# A nanobody against a Flavobacteriales phage tail protein

The target is a phage tail protein from Flavobacteriales.

Target sequence: MYKYIILIAILLLVACKSETKKDTNETVKDEITEITTNVKPKGNTTYLCKINDIDWAYTKASGILSTHAKTKKRTALITFKKKLEKGSEHLQLTYDADTFQLIAASLQLKFPKKDGSLFTCYYDLKPETRKRHPESELSGSIDLSNASSASGTAEIKNLNINYEKENLKNLENAVLTITGLKFENIGYSDTDNLFK

Starting nanobody, numbered sequentially along the chain: QVQLVESGGGSAQPGGSLRLSCAVSGSSFSILAAGWFRQAPGKQRELVARIIVSSGKINYADSVKGRFTISRDNGWNTVYLQSNSLKPEDSAVYYCNVYVFSLDEVKIVEYWGQGTQVTVSS

In silico complex, binder last:
């Protein structure tokens, strides 16, 4: 049991400096589809990707760069949030900061239950759980050559819902495929440089 | 929102000890770094000790090295400064300072405590 990795909740909660750029105006309140049906963002959005072929956009984003005390491994965590009238959705990407490759993803999206009410659906693909999901793939890279601004890409296939699949009104939402994900100029901070 | 509550200040004799505590409360945040600063009357605020949570890196001011210890509890929502072998020149207002990631604001946010007085008799 790799309880040290599980006990370190930093991968999902380690966060970011605020820099949200207004790049594109592709997704808006006019297009409500299966993934975001009846879920309207509160505020201006920036297009990021398609999730199961449905446009997804964020209202805020930032990144942090961290060093793990034991392994000395450096990782970049990029967090995207879509603020809603009630609650929010999150998309988080973890990159290896030495190889620049995508190594993990985590999503929190809102979908209808069978009675029509919304609930938060959690989706994770992490190094320690990938063997249980050989159907799942992730790829992508990050550019950290600028010390305070990150750009990158991601592609994720067959990302399974963590639990409560039976509550979904639309079972197609039990598995996500994220395509065309591209971000530019997201502000990030190195946590080793805090307290200047 | 995140709130800091400092405690453990007060009076001590030279050579005595005090343990300062900084309780961090709220929701939807992760502590990235924590530190203690102090300010004596007529002086600039100075770093006493800091810890970077992810890397475990700790730094102390030379004036307290070997006498003060910064630490965190297992829940990492309380930061301590164990202050031993106190001297009159350690008398100051001590401030907790934390950097958190706010999942709500999607950014690093800095918080300062209100300060707690430490007075070491001369």
């Amino acid at each position: 049991m790799y309880k040290y990795i599980i006990l370190i909740a930093i991968l999902l909660l380690v966060a970011c400096k605020s820099e949200t750029k207004k790049d594109t105006n592709e997704t808006v309140k006019d297009e409500i589809t299966e993934i975001t049906t009846n879920v309207k963002p509160k505020g201006n959005t920036t297009y990021l990707c398609k999730i199961n072929d449905i446009d997804w956009a964020y209202t805020k984003a930032s990144g942090i760069l961290s060093t793990h005390a034991k392994t000395k491994k450096r990782t970049a965590l990029i967090t995207f949030k879509k603020k809603l009238e009630k609650g929010s959705e999150h998309l988080q990407l973890t990159y290896d900061a030495d190889t620049f490759q995508l190594i993990a993803a985590s999503l929190q999206l809102k979908f209808p239950k069978k009675d029509g009410s919304l609930f938060t659906c959690y989706y994770d693909l992490k190094p320690e759980t990938r063997k249980r999901h050989p159907e799942s793939e992730l790829s992508g890279s990050i550019d950290l050559s600028n010390a305070s601004s990150a750009s990158g890409t991601a592609e994720i296939k067959n990302l399974n819902i963590n639990y409560e699949k039976e509550n979904l009104k639309n079972l197609e939402n039990a598995v996500l495929t994220i395509t065309g994900l591209k971000f530019e100029n997201i502000g990030y901070s190195d946590t080793d440089n805090l307290f200047k | 929102q995140v709130q800091l509550v400092e405690s453990g200040g007060g009076s001590a004799q030279p050579g005595g000890s005090l343990r300062l505590s900084c309780a961090v409360s709220g929701s939807s945040f992760s502590i990235l770094a924590a530190g203690w600063f102090r300010q004596a009357p007529g002086k600039q605020r100075e770093l006493v000790a800091r810890i970077i949570v992810s890397s475990g890196k700790i730094n102390y001011a030379d004036s307290v090295k070997g006498r003060f210890t910064i630490s965190r509890d297992n829940g990492w929502n309380t930061v301590y400064l164990q202050s031993n072998s106190l001297k009159p020149e350690d008398s100051a207002v001590y401030y907790c300072n934390v950097y958190v990631f706010s999942l709500d604001e999607v950014k690093i946010v800095e918080y300062w405590g209100q300060g707690t007085q430490v007075t070491v008799s001369s």

Every structure and binding effect described here is computed, not measured.

## The CDR loops and the target's strands and C-terminus

The starting nanobody is our template, the best design so far. K107L changes a CDR3 lysine that only grazes target S62. Checked in silico, it looks like a downgrade. Leucine grazes S62 too, but the pose shifts and binder I108 loses target L194, so the cost seems indirect.

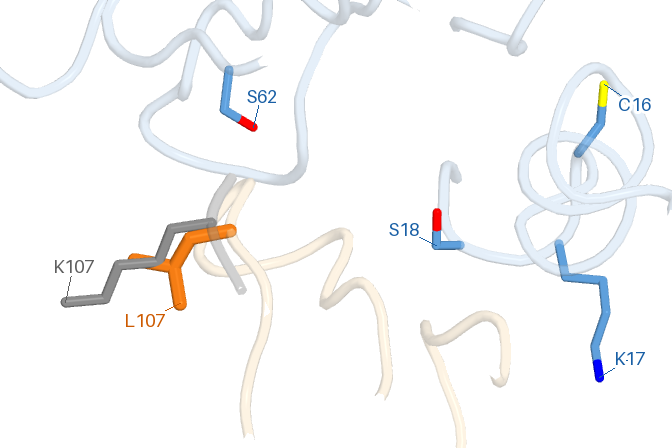
K107L with target C16, K17, S18 and S62, showing the old side chain in gray, the new one in orange and the target's residues in blue. Here and below, any dashes link polar atoms that lie close in one sampled model; the text counts only contacts that most of the models share.

A33G removes a CDR1 methyl group that rests on target L194 and F195. Affinity is estimated to be higher, and this becomes the template. Glycine hardly reaches either residue, and binder L32 and N97 lose contact with the pair, but binder I52 now packs against both. I suspect the extra room lets them settle against CDR2.

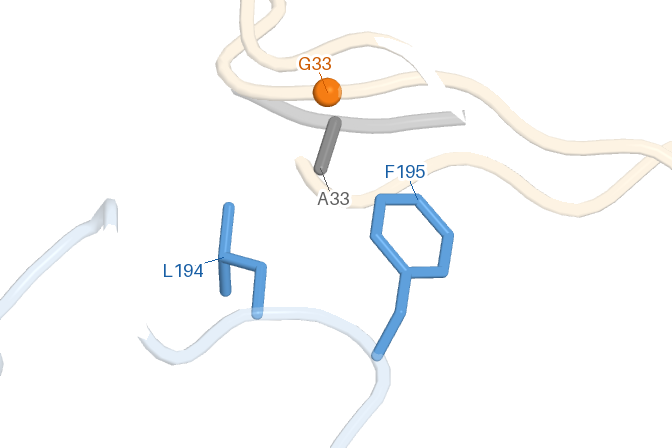
A33G with target L194 and F195.

V53A trims a CDR2 residue with no steady target contact. The interface is predicted to be neither stronger nor weaker, so valine stays. Alanine makes no steady contact either, which probably explains the indifference.

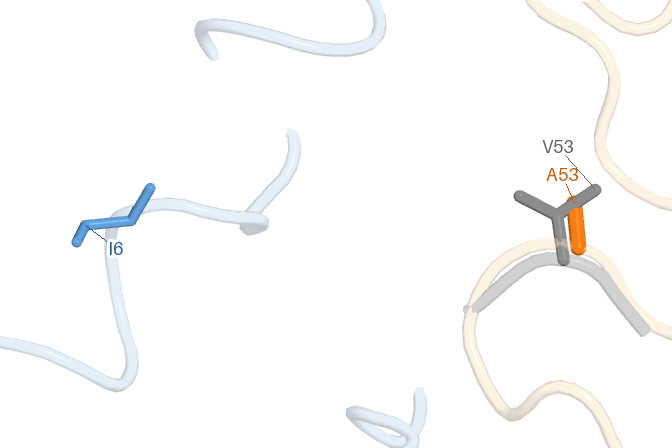
V53A with target I6.

The next design combines S55E, L103Y and V106I. Binder S55 packs and pairs backbones with target T67, L103 touches target V14, and V106 sits among target K60, A61, S62, T79 and K81. With these changes, the modelled engagement is far worse. The pose shifts, E55 trades T67 for target K72 and lies near the like-charged D192, Y103 only brushes target K81 and H90, and I106 loses K60 and a backbone hydrogen bond to S62. Repulsion may contribute, but I cannot separate the changes.

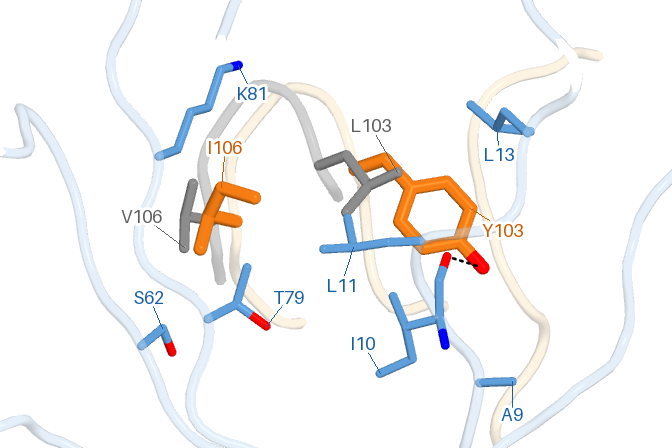
V106I and L103Y with target A9, I10, L11, L13, S62, T79 and K81.

G33L puts a large side chain where glycine skims target L194 and F195. My read of the prediction is a probable loss in affinity. Leucine reaches F195, but binder F37 loses that ring and I52 loses L194. With glycine ahead of both alanine and leucine, the position seems most useful as empty space.

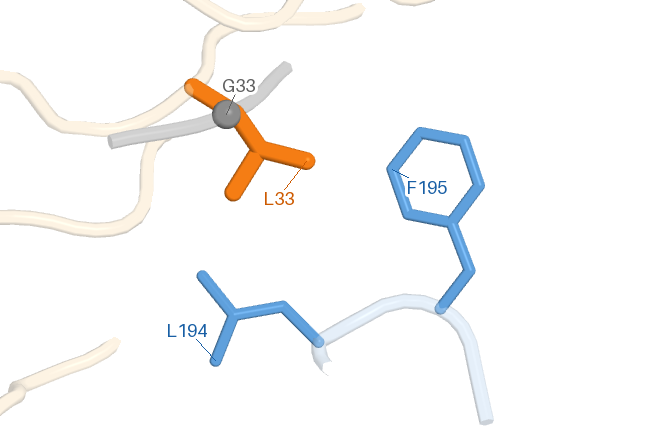
G33L with target L194 and F195.

N97Y, Y99I and V106L come together in CDR3. N97 grazes target F195, Y99 lies against L194 and F195, and V106 occupies its site on the target's strands. Computed binding shows a large loss. Y97 finds no steady partner, I99 keeps only F195, and L106 no longer packs against S62. Binder F37 and I52 also lose F195 and L194 respectively, suggesting a disturbed seat for that pair, though no single change can be blamed.

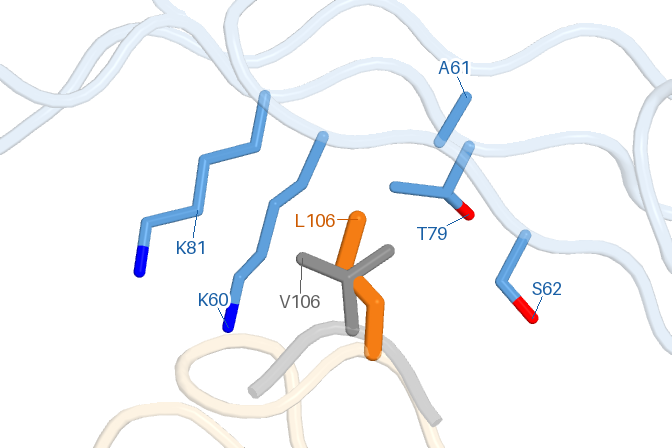
V106L with target K60, A61, S62, T79 and K81.

## CDR1, CDR2 and the region around target T67 and T191

S55I replaces the serine whose backbone pairs with target T67. In silico, it looks like a downgrade. Isoleucine still touches T67, but the backbone bond goes, as does the bond from binder S54 to T67. A branched side chain probably fits this closely paired segment poorly.

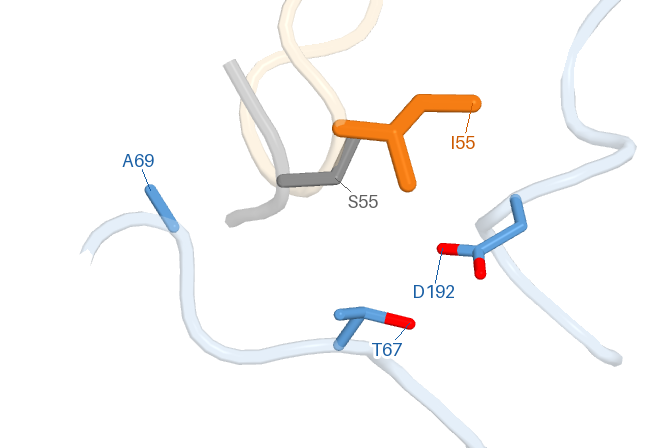
S55I with target T67, A69 and D192.

S30D adds a charge to a CDR1 residue that barely reaches target I10. Estimated affinity is close to the template's, and the change is not kept. Aspartate touches target I8, and binder R50 and S55 gain hydrogen bonds to target D192. The contacts don't explain why these additions bring no benefit.

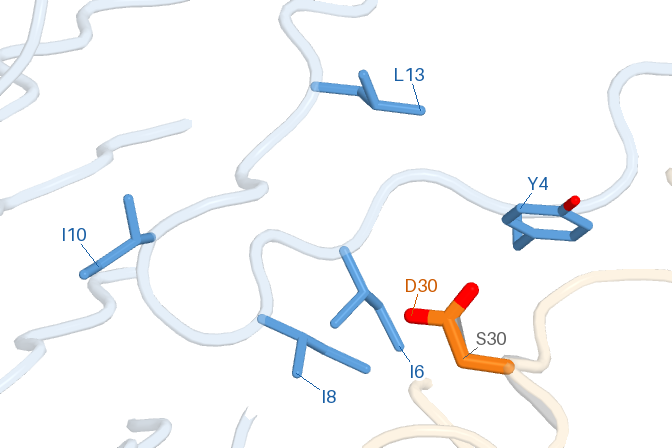
S30D with target Y4, I6, I8, I10 and L13.

L32Y enlarges a CDR1 leucine that rests on target T191. The interface is predicted to become much weaker. Tyrosine keeps T191 and adds target I64, but the pose shifts, and binder F37, I52 and S55 lose packing against F195, L194 and T67 respectively. The ring is probably too bulky here.

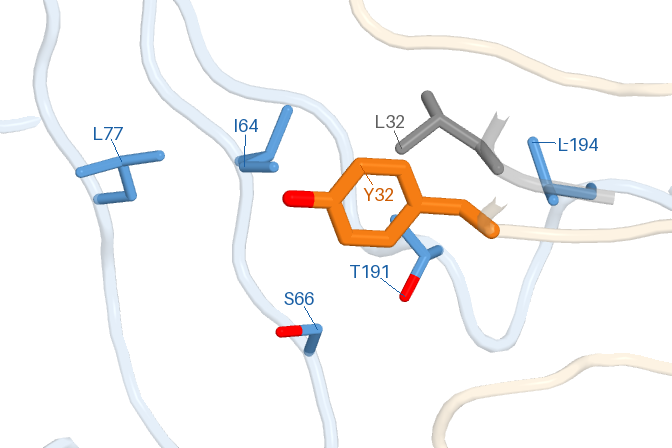
L32Y with target I64, S66, L77, T191 and L194.

## The target's lysines and C-terminal residues

The next design carries K57I, D104E and E110Y. Binder K57 and E110 have no steady contacts, while D104 makes a backbone hydrogen bond to target K81. The target is predicted to be engaged better, and all three changes enter the template. E104 keeps that bond and adds salt bridges to target K81 and K83, plausibly through its longer reach. I57 packs against target D192, to which binder R50 and S55 now hydrogen-bond, while Y110 has no steady contact. The credit belongs to the set.

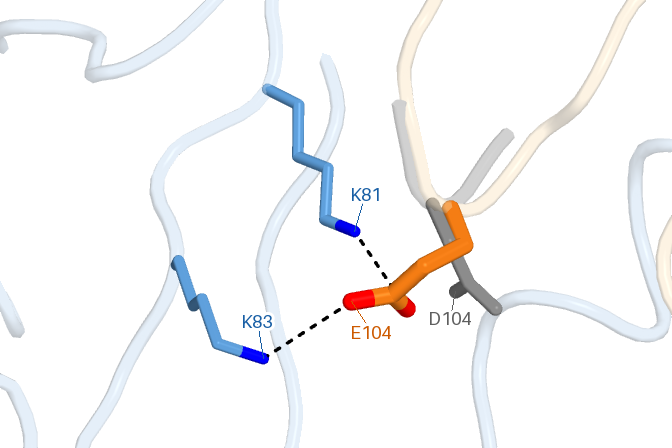
D104E with target K81 and K83.

Y99A removes the ring lying against target L194 and F195. I read the prediction as a probable gain in affinity, and this becomes the template. Alanine still touches both residues, binder I52 regains L194 after losing it in the previous design, and R50 packs against target K196. As at position 33, a small side chain seems to let the target's end sit more snugly. Isoleucine was tried only alongside other changes, so it says little about size.

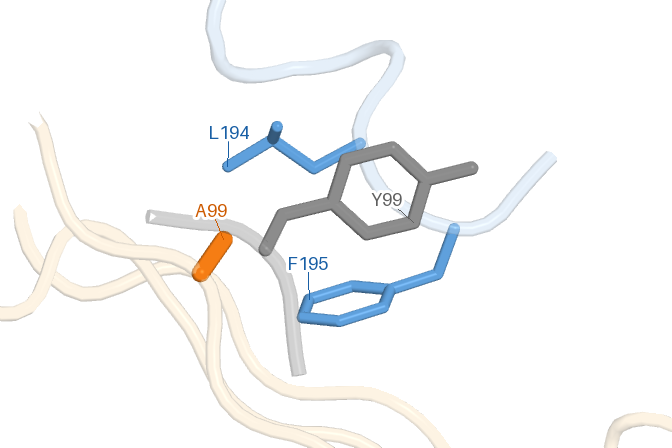
Y99A with target L194 and F195.

R50P replaces a CDR2 arginine that hydrogen-bonds to the backbone of target D192 and L194 and packs against F195 and K196, despite sharing K196's charge. The computed result is a large loss of binding. Proline retains only F195, and binder N97 and A99 lose that ring. The missing hydrogen bonds are a likely cause, and proline may also distort the strand.

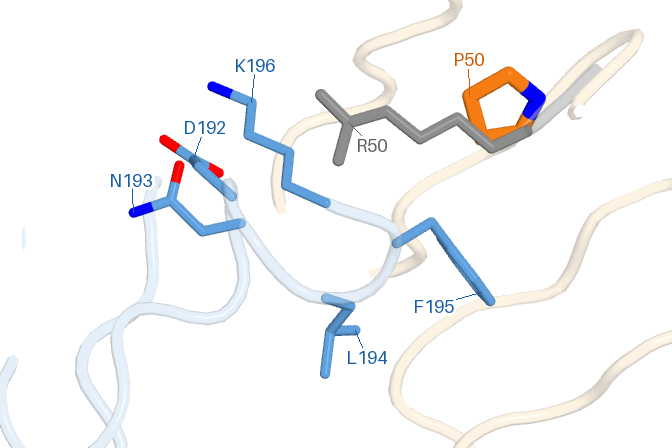
R50P with target D192, N193, L194, F195 and K196.

R50N, S54E and S55A alter that arginine and the CDR2 serines, which between them bond to target T67, A69 and D192. In silico, the combination looks like a severe downgrade. N50 keeps only F195, E54 loses the bond to T67, and A55 loses the bond to D192, although backbone pairing survives. This fits a need for arginine's reach, but the serine changes could contribute too.

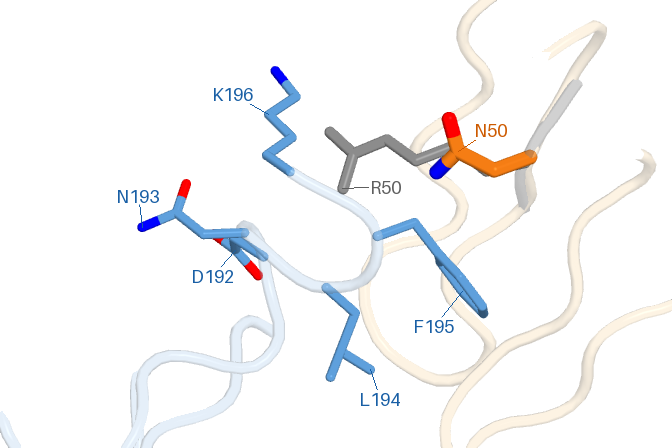
R50N with target D192, N193, L194, F195 and K196.

N97D puts a charge on a residue that touches target F195. Affinity is estimated to be about level with the template's, so asparagine stays. Aspartate makes the same contact, presumably because its shape is so similar.

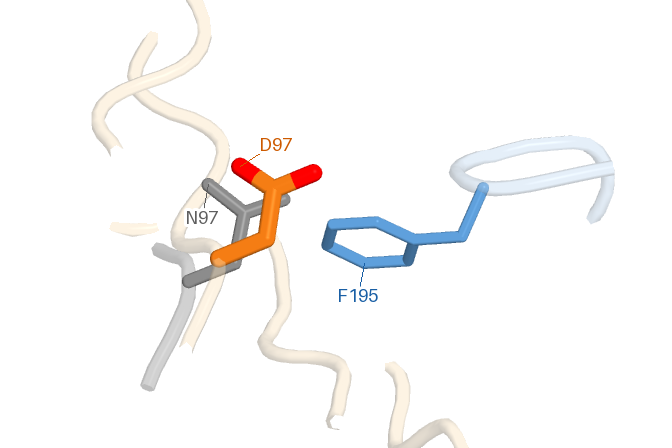
N97D with target F195.

## CDR2 and CDR3 along the target's strands and C-terminus

S54Y replaces the serine that hydrogen-bonds to the backbone of target T67 and A69. The modelled interface is neither stronger nor weaker, and the template stands. Tyrosine keeps the A69 pairing and gives up the T67 bond, packing instead against target Y4, S66, T67 and H68. The new packing may simply offset the lost bond.

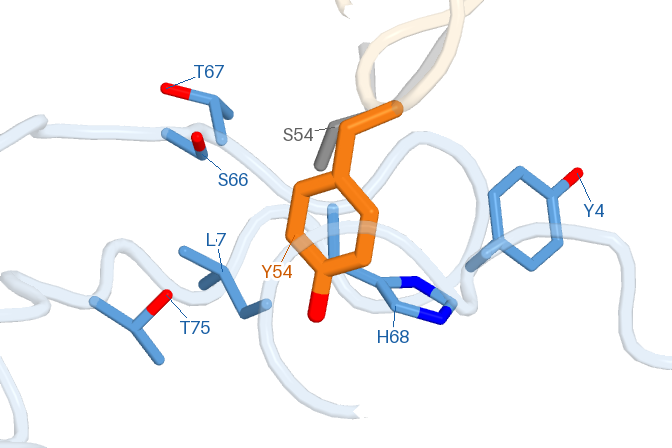
S54Y with target Y4, L7, S66, T67, H68 and T75.

F101I changes a CDR3 ring that spans target I64 and T79. With isoleucine in place, the target is predicted to be engaged less well. It reaches only I64, and binder L32 loses target T191. The shorter side chain apparently cannot cover the same patch.

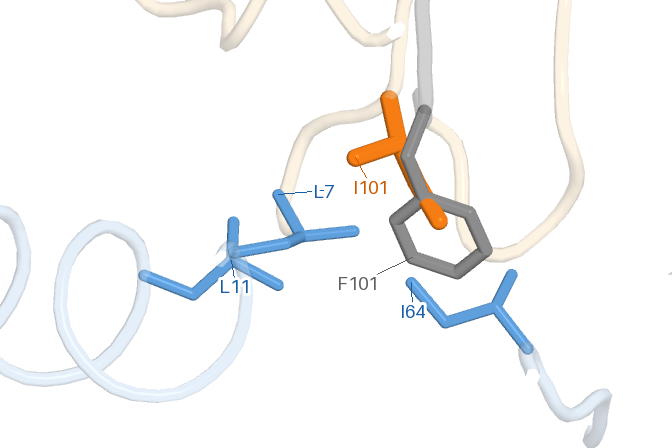
F101I with target L7, L11 and I64, with the old binder laid onto the new pose.

Y110E restores the original glutamate in place of a tyrosine that, in the current template, lies against target L194 and F195. My read of the model is probably no real difference, so tyrosine stays. Glutamate keeps F195 but not L194. The ring seems dispensable here, which hints that K57I or D104E mattered more in the earlier predicted gain, though the background has since changed.

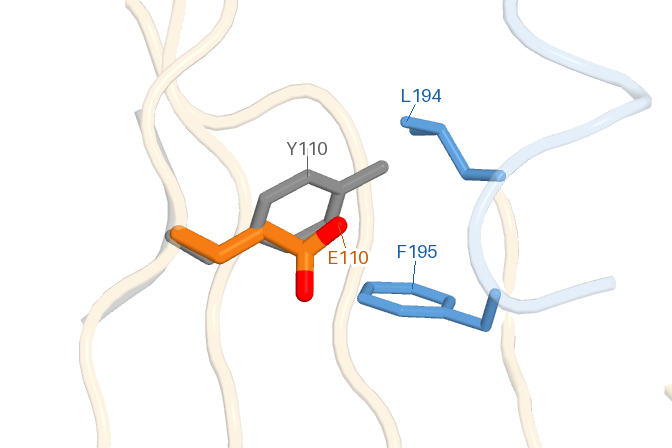
Y110E with target L194 and F195.

E105L replaces a CDR3 glutamate that forms a salt bridge with target K60. Computed binding is on a par with the template, which is retained. Leucine only skims K60, so the bridge seems to be worth little, perhaps because water competes for both charges.

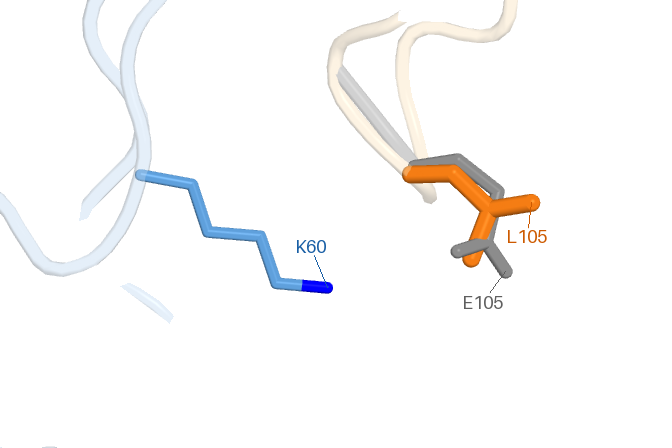
E105L with target K60.

## The complex and what the target wants

The best design carries A33G, K57I, Y99A, D104E and E110Y. It is predicted to bind far better than the start, and its interface is modelled with confidence.

Final nanobody: QVQLVESGGGSAQPGGSLRLSCAVSGSSFSILGAGWFRQAPGKQRELVARIIVSSGIINYADSVKGRFTISRDNGWNTVYLQSNSLKPEDSAVYYCNVAVFSLEEVKIVYYWGQGTQVTVSS

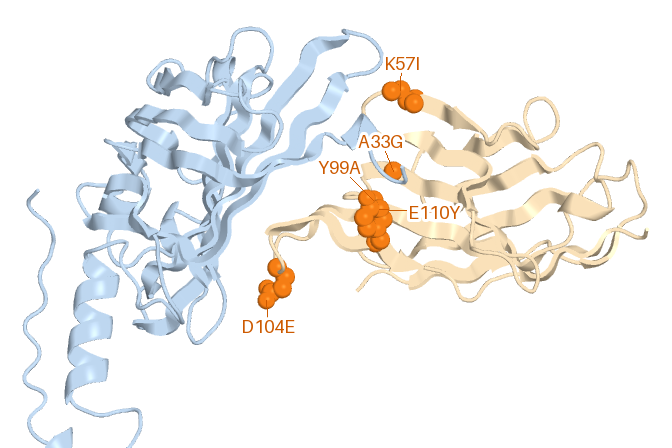
The whole final complex, with the target in pale blue, the binder in pale orange and the side chains that differ from the start as orange spheres.

The predictions favor a roomy hydrophobic seat for target L194 and F195, with glycine at binder position 33, alanine at 99, and F37, I52 and I108 supplying packing. Beside it, they favor arginine at 50 to hold the target's backbone, leucine at 32 against T191, and serine at 55 to bond with T67 and D192.

Along the target's strands, they favor the F101 ring over I64 and T79. Valine at 106 and glutamate at 104, facing target K81 and K83, are worth keeping, as is isoleucine at 57 against D192, though none was tested alone. Binder positions 30, 53, 54, 97, 105 and 110 each tolerate the single change tried.

The models argue against bulk at 32, 33 and 99, isoleucine at 55 or 101, proline at 50 and leucine at 107. Extra contacts do not by themselves improve predicted binding, especially when they unseat L194 and F195.